Designing a nanobody against a bacterial polymerase nucleotidyl transferase domain-containing protein

The target sequence: MVSNKNDIIMFLQTHKDEMAQRFGVVSVGLFGSYARGEAREDSDIDIAIEIRSKKKSLGNFLGIRRYLEQQLGKTVDLGIESTLKPLAREMVAKEIIHV

The starting nanobody, numbered sequentially like the target rather than by an antibody scheme: QVQLQESGGGLVQAGGSLRLSCAASGRTISDLSNGWYRQAPGKEREFVATIDWGGTTDYADSVKGRFTISRDNAKNTVYLQMNSLKPEDTAVYYCAALDESDEDWFSGFGVNFKYWGQGTQVTVSS

The two are predicted to dock like this:
């Protein structure tokens, strides 16, 4: 079970190629309270991704979220970065740590 | 517009089985992706299972191996076969649907189901 920003970043970096090959993930980043160093034990992990257009499906999206939750041991708020509304995207862009 | 109506709930002993049905009208379910969610008293609604329009399924860990989502396009109906039922499965079960060709389902965070049924009660006694 991960407990801080550095644990999460290390996991994402180490498994980035697997996520690309298995799920079509072409970018992944951490944002929110974990990225800001403000997370509590009950905080969700906020992750934004991009997926190849051919792999954008409900089944694949849910598969990615479950994979991340199982590996990280915490609830993951997953979103596709390019689909965020302009204000939310601007706020995420200021703090996101792409791996 | 899509209307969803669940049926098949009821009282069942632990270890027993039920099959829930979700009849759709207004659109053909072959164009849609479907899900089942449940809500126990005093708890938040939780994910149970999905089947996308291409037939790929996904399940919550708590039901994997016991529940099976399926559909019959000829009857325009989605099913949830629930086996080896436990008291913890007691909840109102909701059928949900979305259209993957609409960008709304993945806009923002999580998955945004657009259409919901009214729910059917499942009660599992020990």
């Amino acid at each position: 079970m991960v407990s801080n920003k550095n644990d999460i970043i290390m996991f994402l970096q180490t498994h980035k190629d697997e996520m690309a090959q298995r799920f079509g993930v072409v970018s992944v980043g951490l944002f929110g309270s974990y990225a800001r160093g403000e997370a509590r034990e009950d905080s969700d992990i906020d992750i934004a991704i991009e997926i190849r257009s051919k792999k954008k499906s409900l089944g694949n999206f849910l598969g990615i979220r479950r994979y991340l939750e199982q590996q990280l041991g915490k609830t993951v708020d997953l979103g596709i970065e390019s689909t965020l509304k302009p204000l939310a995207r601007e706020m995420v862009a200021k703090e996101i740590i792409h791996v | 517009q899509v209307q969803l109506q669940e049926s098949g709930g009821g009282l069942v002993q632990a270890g027993g089985s039920l099959r829930l049905s979700c009849a759709a009208s207004g659109r053909t379910i072959s164009d849609l992706s479907n899900g089942w969610y449940r809500q126990a008293p005093g708890k938040e609604r939780e994910f149970v299972a999905t089947i996308d329009w291409g037939g790929t399924t996904d399940y919550a860990d708590s039901v994997k191996g016991r529940f099976t989502i399926s559909r019959d396009n000829a009857k325009n109906t989605v099913y949830l076969q629930m086996n080896s039922l436990k008291p913890e499965d007691t909840a109102v079960y909701y059928c949900a649907a979305l259209d993957e060709s609409d960008e709304d389902w993945f806009s923002g965070f999580g998955v945004n189901f657009k259409y919901w049924g009214q729910g059917t009660q499942v009660t599992v006694s020990s």

Every structure and binding effect described here is a computer prediction, not a measurement.

Briefly, what do E to D at position 100 and F to Y at position 106 do to binding? Both sit in the binder's CDR3 loop, with no contacts to assign because the starting design cannot be placed reliably on the target. They impair predicted binding, so the start remains the best design so far. The variant has no reliable placement either, leaving no contacts to explain the result.

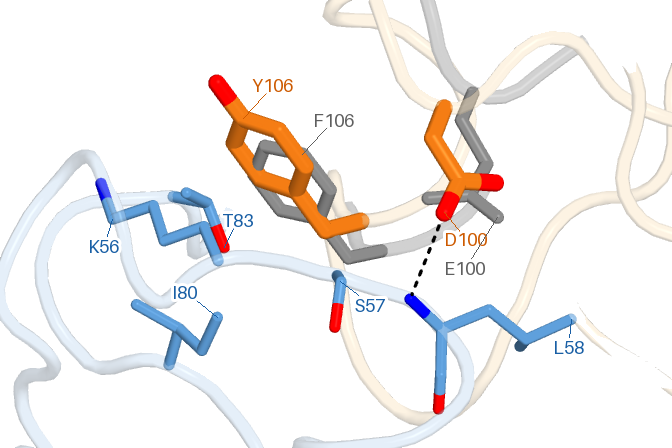
F to Y at position 106 and E to D at position 100, with old side chains gray, new ones orange and target K56, S57, L58, I80 and T83 blue. The close-ups each come from a single predicted structure, whose polar contacts are dashed; some don't hold up in repeat predictions, and the text doesn't count them.

Do T to L at position 50, in CDR2, and W to V at position 105, in CDR3, tend to improve or spoil binding? Neither old residue has a defined partner. They improve predicted binding greatly, and both are carried forward in the new best design so far. The binder now settles on the target, its L50 resting against target helix residues L58 and L62, while V105 makes no lasting contact. Leucine plausibly suits that nonpolar patch better than threonine, but the two changes share the credit.

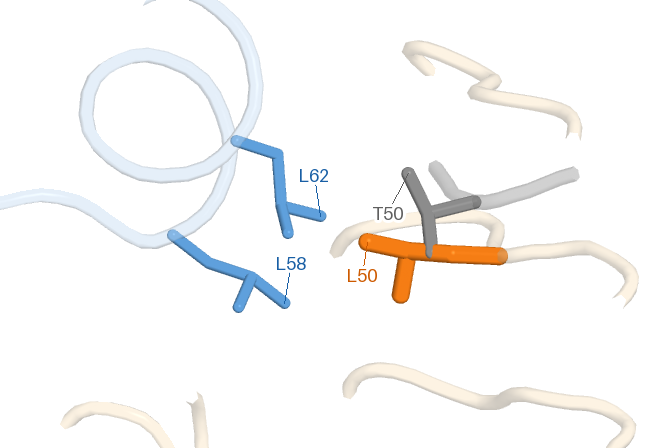
T to L at position 50, with target L58 and L62.

What is the verdict on L to T at position 50, W to K at position 53 and V to W at position 105? Binder L50 touches target L58 and L62, while W53 and V105 have no steady partner. The set is predicted to be strongly detrimental, and no reliable binding mode remains. It amounts to the starting sequence plus K53, so it probably inherits the start's weakness.

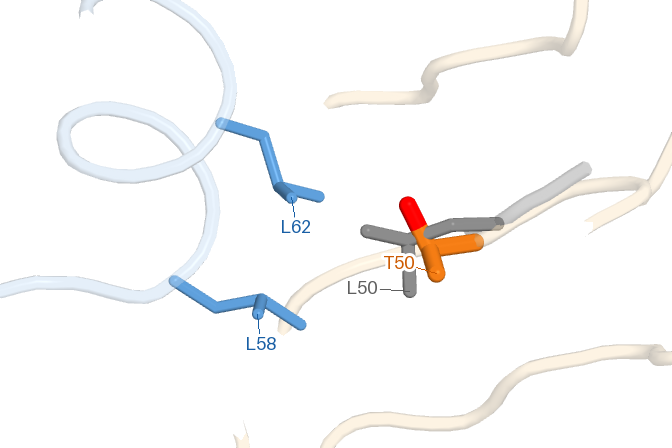
L to T at position 50, with target L58 and L62.

In short, how do N to M at position 34, in CDR1, and V to W at position 105 affect binding? Neither old residue touches the target consistently. They impair predicted binding relative to the best design so far. Binder M34 finds no partner, and W105 meets target S57 and L58, but binder S107 loses its packing and backbone hydrogen bond with target K85. That loss may outweigh the new contacts.

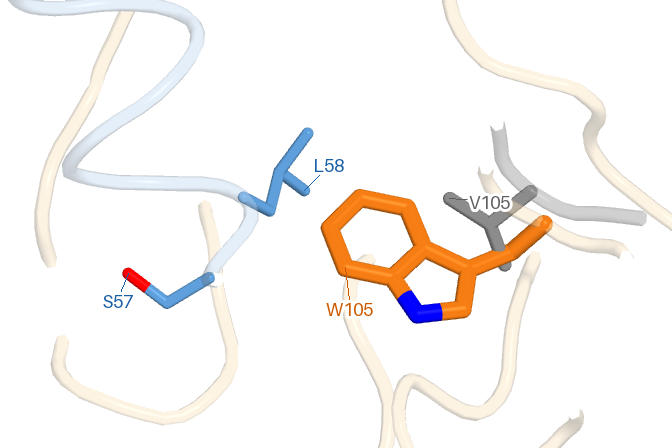
V to W at position 105, with target S57 and L58.

Would S to G at position 33, Y to L at position 59 and F to V at position 106 help or harm binding? Binder S33 and Y59 only graze target L58 and R66, respectively. Binder F106 lies against target K56, F61 and I80, and its backbone hydrogen-bonds to target T83. The changes harm predicted binding badly, leaving no dependable placement. Valine may be too small to replace the aromatic ring, though the other changes could contribute.

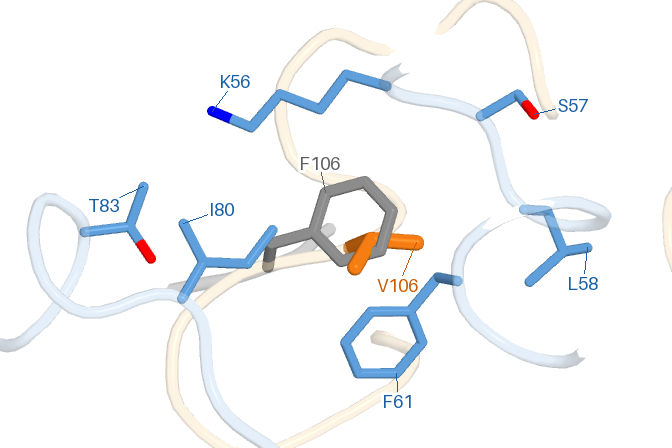
F to V at position 106, with target K56, F61, I80 and T83.

How should we judge D to Y at position 58, S to L at position 107 and G to Y at position 108? Binder D58 touches target L62 and forms a salt bridge with target R66. Binder S107 bonds backbone to backbone with target K85, and G108 brushes target G79 and L84. The prediction is strongly unfavorable, with no convincing complex. Losing the negative charge and crowding a close backbone approach are both plausible causes.

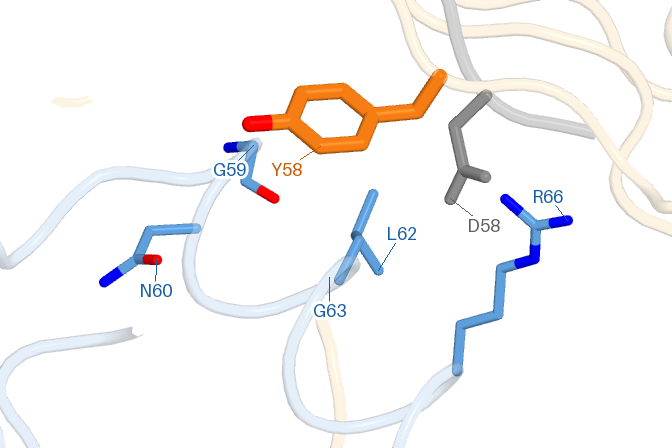
D to Y at position 58, with target G59, L62 and R66.

What happens with D to Y at position 58, Y to D at position 59 and G to Q at position 108? Binder D58 pairs with target R66, whereas Y59 and G108 touch the target only lightly. Predicted binding falls far below the best design so far, and the placement becomes uncertain. An acid one position along apparently cannot make up for replacing D58 and G108.

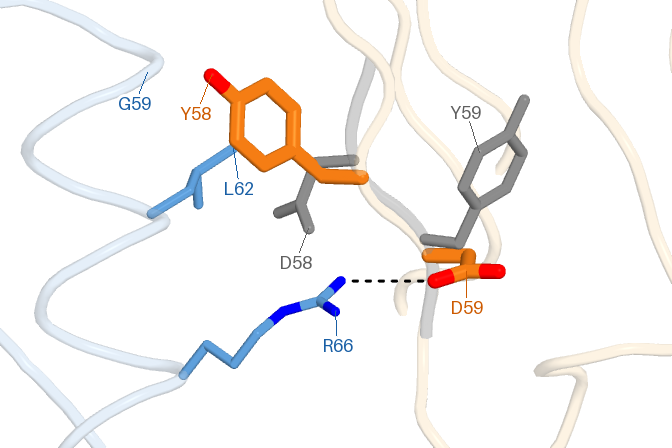
D to Y at position 58 and Y to D at position 59, with target G59, L62 and R66.

Is binding improved or spoiled by D to Y at position 58, E to I at position 100 and G to M at position 108? Besides the D58 salt bridge and the light G108 contacts, this involves binder E100, which leans on target L58 and hydrogen-bonds to its backbone. Predicted binding is badly spoiled, with no reliable fit. Isoleucine's side chain cannot make that bond, nor tyrosine the salt bridge, so lost polar anchors may be responsible.

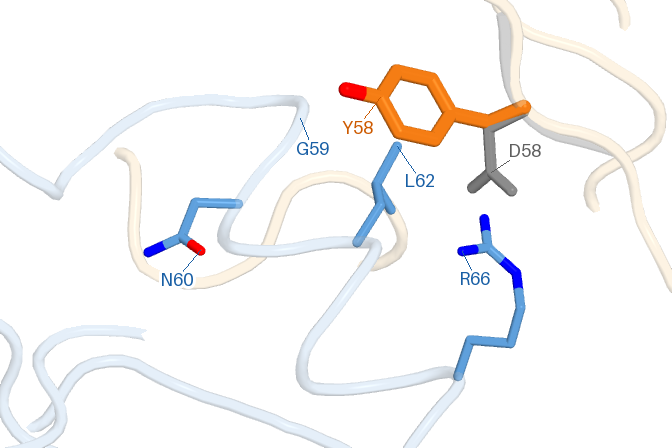
D to Y at position 58, overlaid on the earlier design's pose, with target G59, N60, L62 and R66.

What is the verdict on L to T at position 98 and E to D at position 100? In CDR3, L98 has no steady target contact, while E100 reaches the backbone of target L58. The pair is predicted to be very detrimental, and the binder loses its defined position. Aspartate keeps the charge but is one carbon shorter, so reach may matter; threonine at 98 could also disturb the loop.

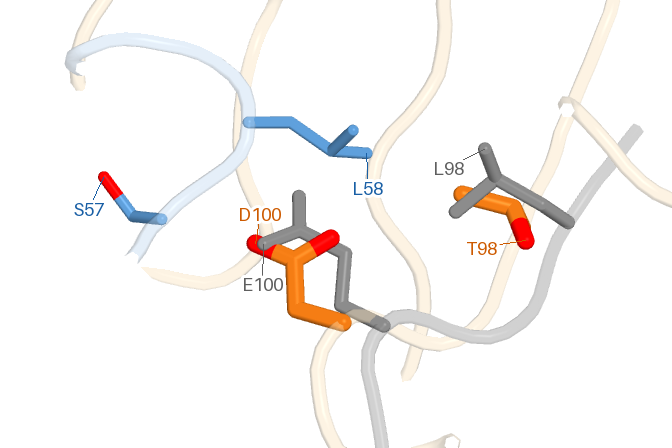
E to D at position 100 and L to T at position 98, with target S57 and L58.

Briefly, what do E to D at position 100 and S to M at position 107 do? The old residues hydrogen-bond to the target backbone at L58 and K85, respectively. The changes sharply impair predicted binding, and no trustworthy complex emerges. This again fits a need for glutamate's length, although D100 is never tested alone.

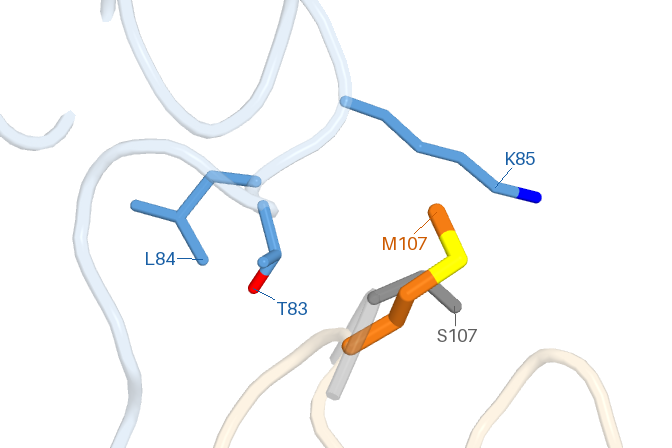
S to M at position 107, with target T83, L84 and K85.

Do F to I at position 106 and G to I at position 108 tend to strengthen or weaken binding? Binder F106 nestles against target K56, F61 and I80, and G108 skims target G79 and L84. They weaken predicted binding greatly, leaving the placement unresolved. Isoleucine branches close to the backbone and may substitute poorly for either a flat ring or a flexible glycine.

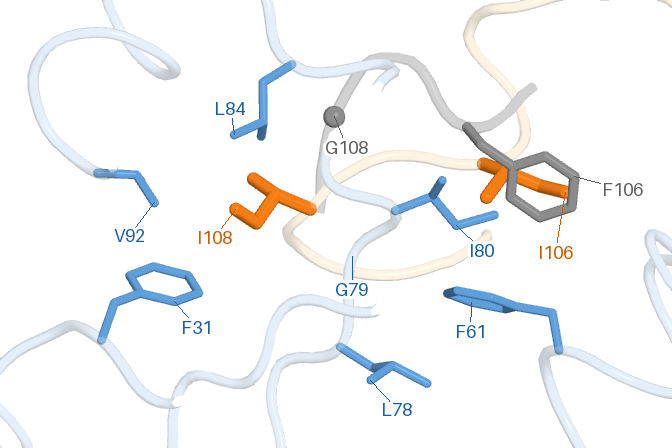
F to I at position 106 and G to I at position 108, with target F61, G79, I80 and L84.

How do L to E at position 50, G to A at position 108 and F to L at position 109 fare? Binder L50 covers target L58 and L62, G108 makes only glancing contact, and F109 sits against target F31, L84 and V92. They are computed to be strongly detrimental, with no settled binding mode. A charge beside leucines, a stiffer loop and a lost ring could each contribute.

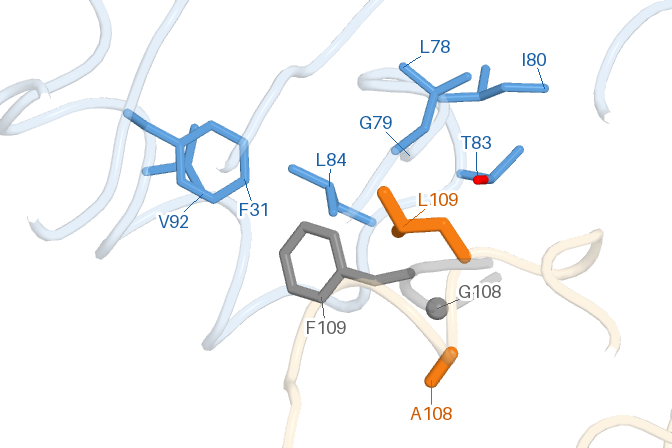
F to L at position 109 and G to A at position 108, with target F31, G79, L84 and V92.

In short, what follows from L to T at position 50, D to E at position 58 and F to Y at position 113? Binder L50 touches target L58 and L62, binder D58 touches L62 and pairs with R66, and F113 in CDR3 has no steady partner. There is essentially no effect on predicted binding, and the best design so far stays. Binder T50 and E58 both contact target L62, the salt bridge is absent, and Y113 grazes target L58. Neither L50 nor that bridge seems indispensable here.

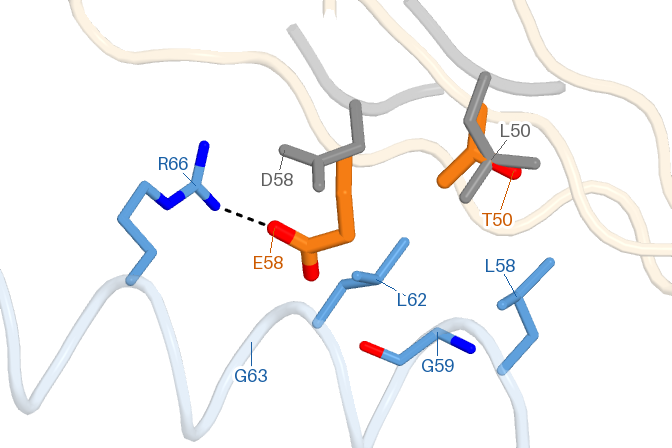
D to E at position 58 and L to T at position 50, with target L58, L62 and R66.

Would L to T at position 50 and S to T at position 107 improve or spoil binding? Binder L50 meets target L58 and L62, while S107 holds target K85. They spoil predicted binding. Binder T50 keeps both leucine contacts, but T107 lets go of K85 and only brushes target T83. Nearby, binder F106 gains target L58, G108 gains a hydrogen bond to target T83, and F109 trades target V92 for L78. Since the previous design tolerates T50, this CDR3 rearrangement is the likelier cause.

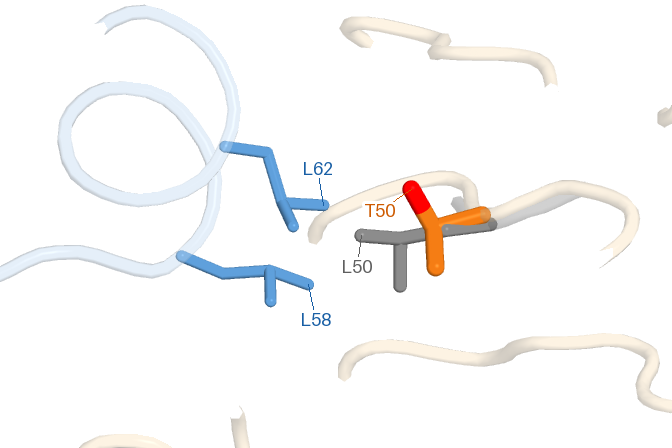
L to T at position 50, with target L58 and L62.

What is the verdict on D to W at position 58 and V to G at position 111? Binder D58 engages target L62 and R66, and V111 in CDR3 rests on target L58 and F61. The pair is predicted to be highly detrimental, with no credible placement. Tryptophan adds bulk and removes a charge, while glycine removes a nonpolar contact surface; either could undermine the hold on the helix.

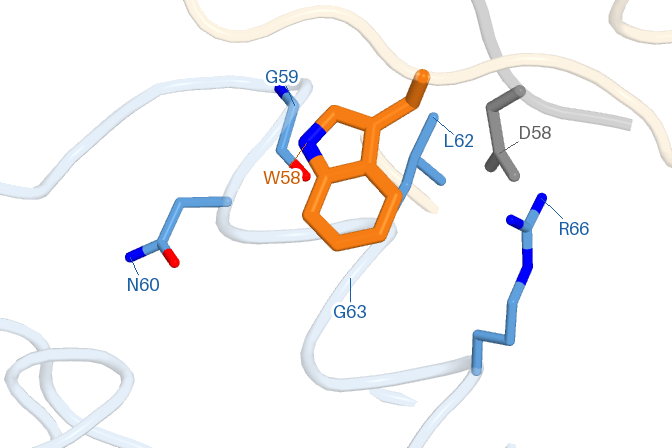
D to W at position 58, with target G59, L62 and R66.

What do E to V at position 100, S to I at position 107 and V to W at position 111 do to binding? Binder E100 bonds to target L58, S107 to target K85, and V111 contacts target L58 and F61. They severely impair predicted binding, and the complex becomes uncertain. Valine cannot supply glutamate's hydrogen bond, and tryptophan may be too large at 111, but the causes cannot be separated.

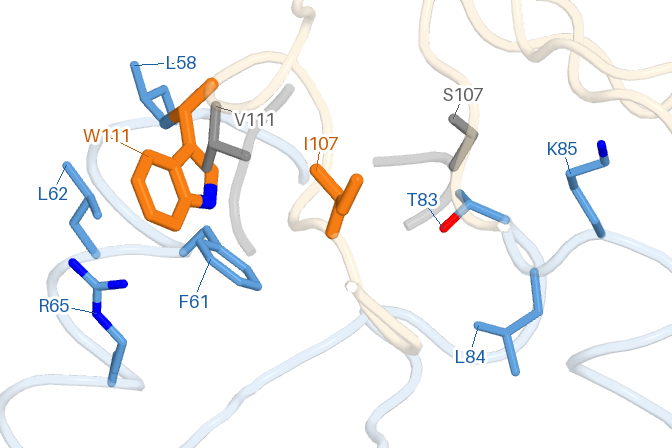
V to W at position 111 and S to I at position 107, with target L58, F61, L84 and K85.

Do L to F at position 98, V to W at position 105 and V to P at position 111 tend to improve or spoil binding? Binder L98 and V105 lack steady contacts, while V111 lies on target L58 and F61. They improve predicted binding greatly, and all are kept in the new best design so far. Binder F98, W105 and P111 all press against target L58, with W105 also reaching target K56 and S57.

The binder also shifts. Its D52 gains a hydrogen bond to the backbone of target G59, G108 bonds backbone to backbone with target I80, and F106 trades packing on target K56 for T83. Binder L50 leaves target L62, and D58 gives up its salt bridge with target R66. Enclosing target L58 probably helps, and proline may steady the loop. W105 also appears in weaker designs, so its value may depend on its neighbors.

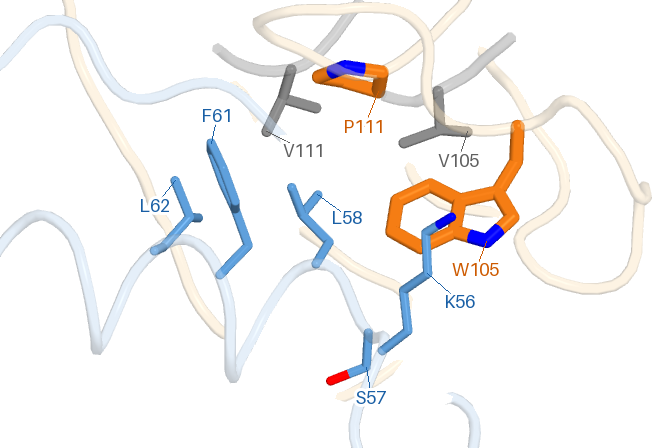
V to P at position 111 and V to W at position 105, with target K56, S57, L58 and F61.

This design is the best overall, with far better predicted binding than the start and a moderately confident interface. It carries the new residues L50, F98 and P111, while position 105 is back to its original tryptophan.

Its sequence: QVQLQESGGGLVQAGGSLRLSCAASGRTISDLSNGWYRQAPGKEREFVALIDWGGTTDYADSVKGRFTISRDNAKNTVYLQMNSLKPEDTAVYYCAAFDESDEDWFSGFGPNFKYWGQGTQVTVSS

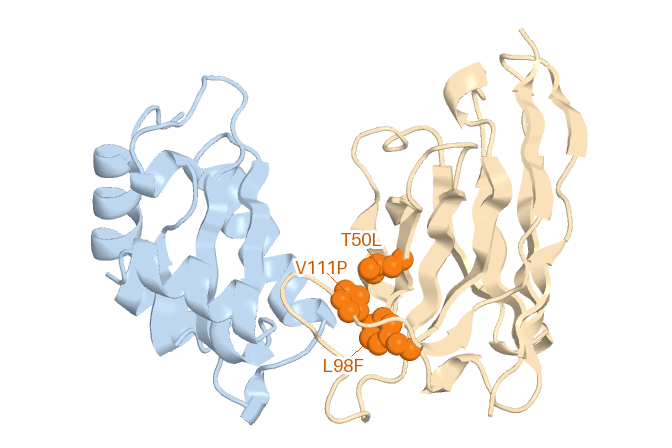
The whole final complex, with the target pale blue, the binder pale orange and side chains that differ from the start as orange spheres.

The predictions favor a binder that surrounds target L58 with nonpolar side chains: leucine at 50, aromatic rings at 98 and 105, and a compact proline at 111. Acidic residues border this cluster. Binder D52 and E100 hydrogen-bond to the target backbone at G59 and L58, and binder D58 now forms a salt bridge with target R65, beside a bond from the backbone of binder T57 to target R66.

They also favor phenylalanines flanking a glycine in CDR3. Binder F106 covers target F61, I80 and T83, binder F109 covers target F31, L84 and the strand from D77 to G79, and G108 bonds to the target backbone at I80 and T83.

The predictions disfavor designs with aromatic residues at binder position 58, shorter or nonpolar residues at 100, replacements for F106 or F109, larger residues at 107 or 108, a negative charge at 50, or glycine or tryptophan at 111. Each of these appears only alongside other changes, so they are cautions rather than rules about single positions.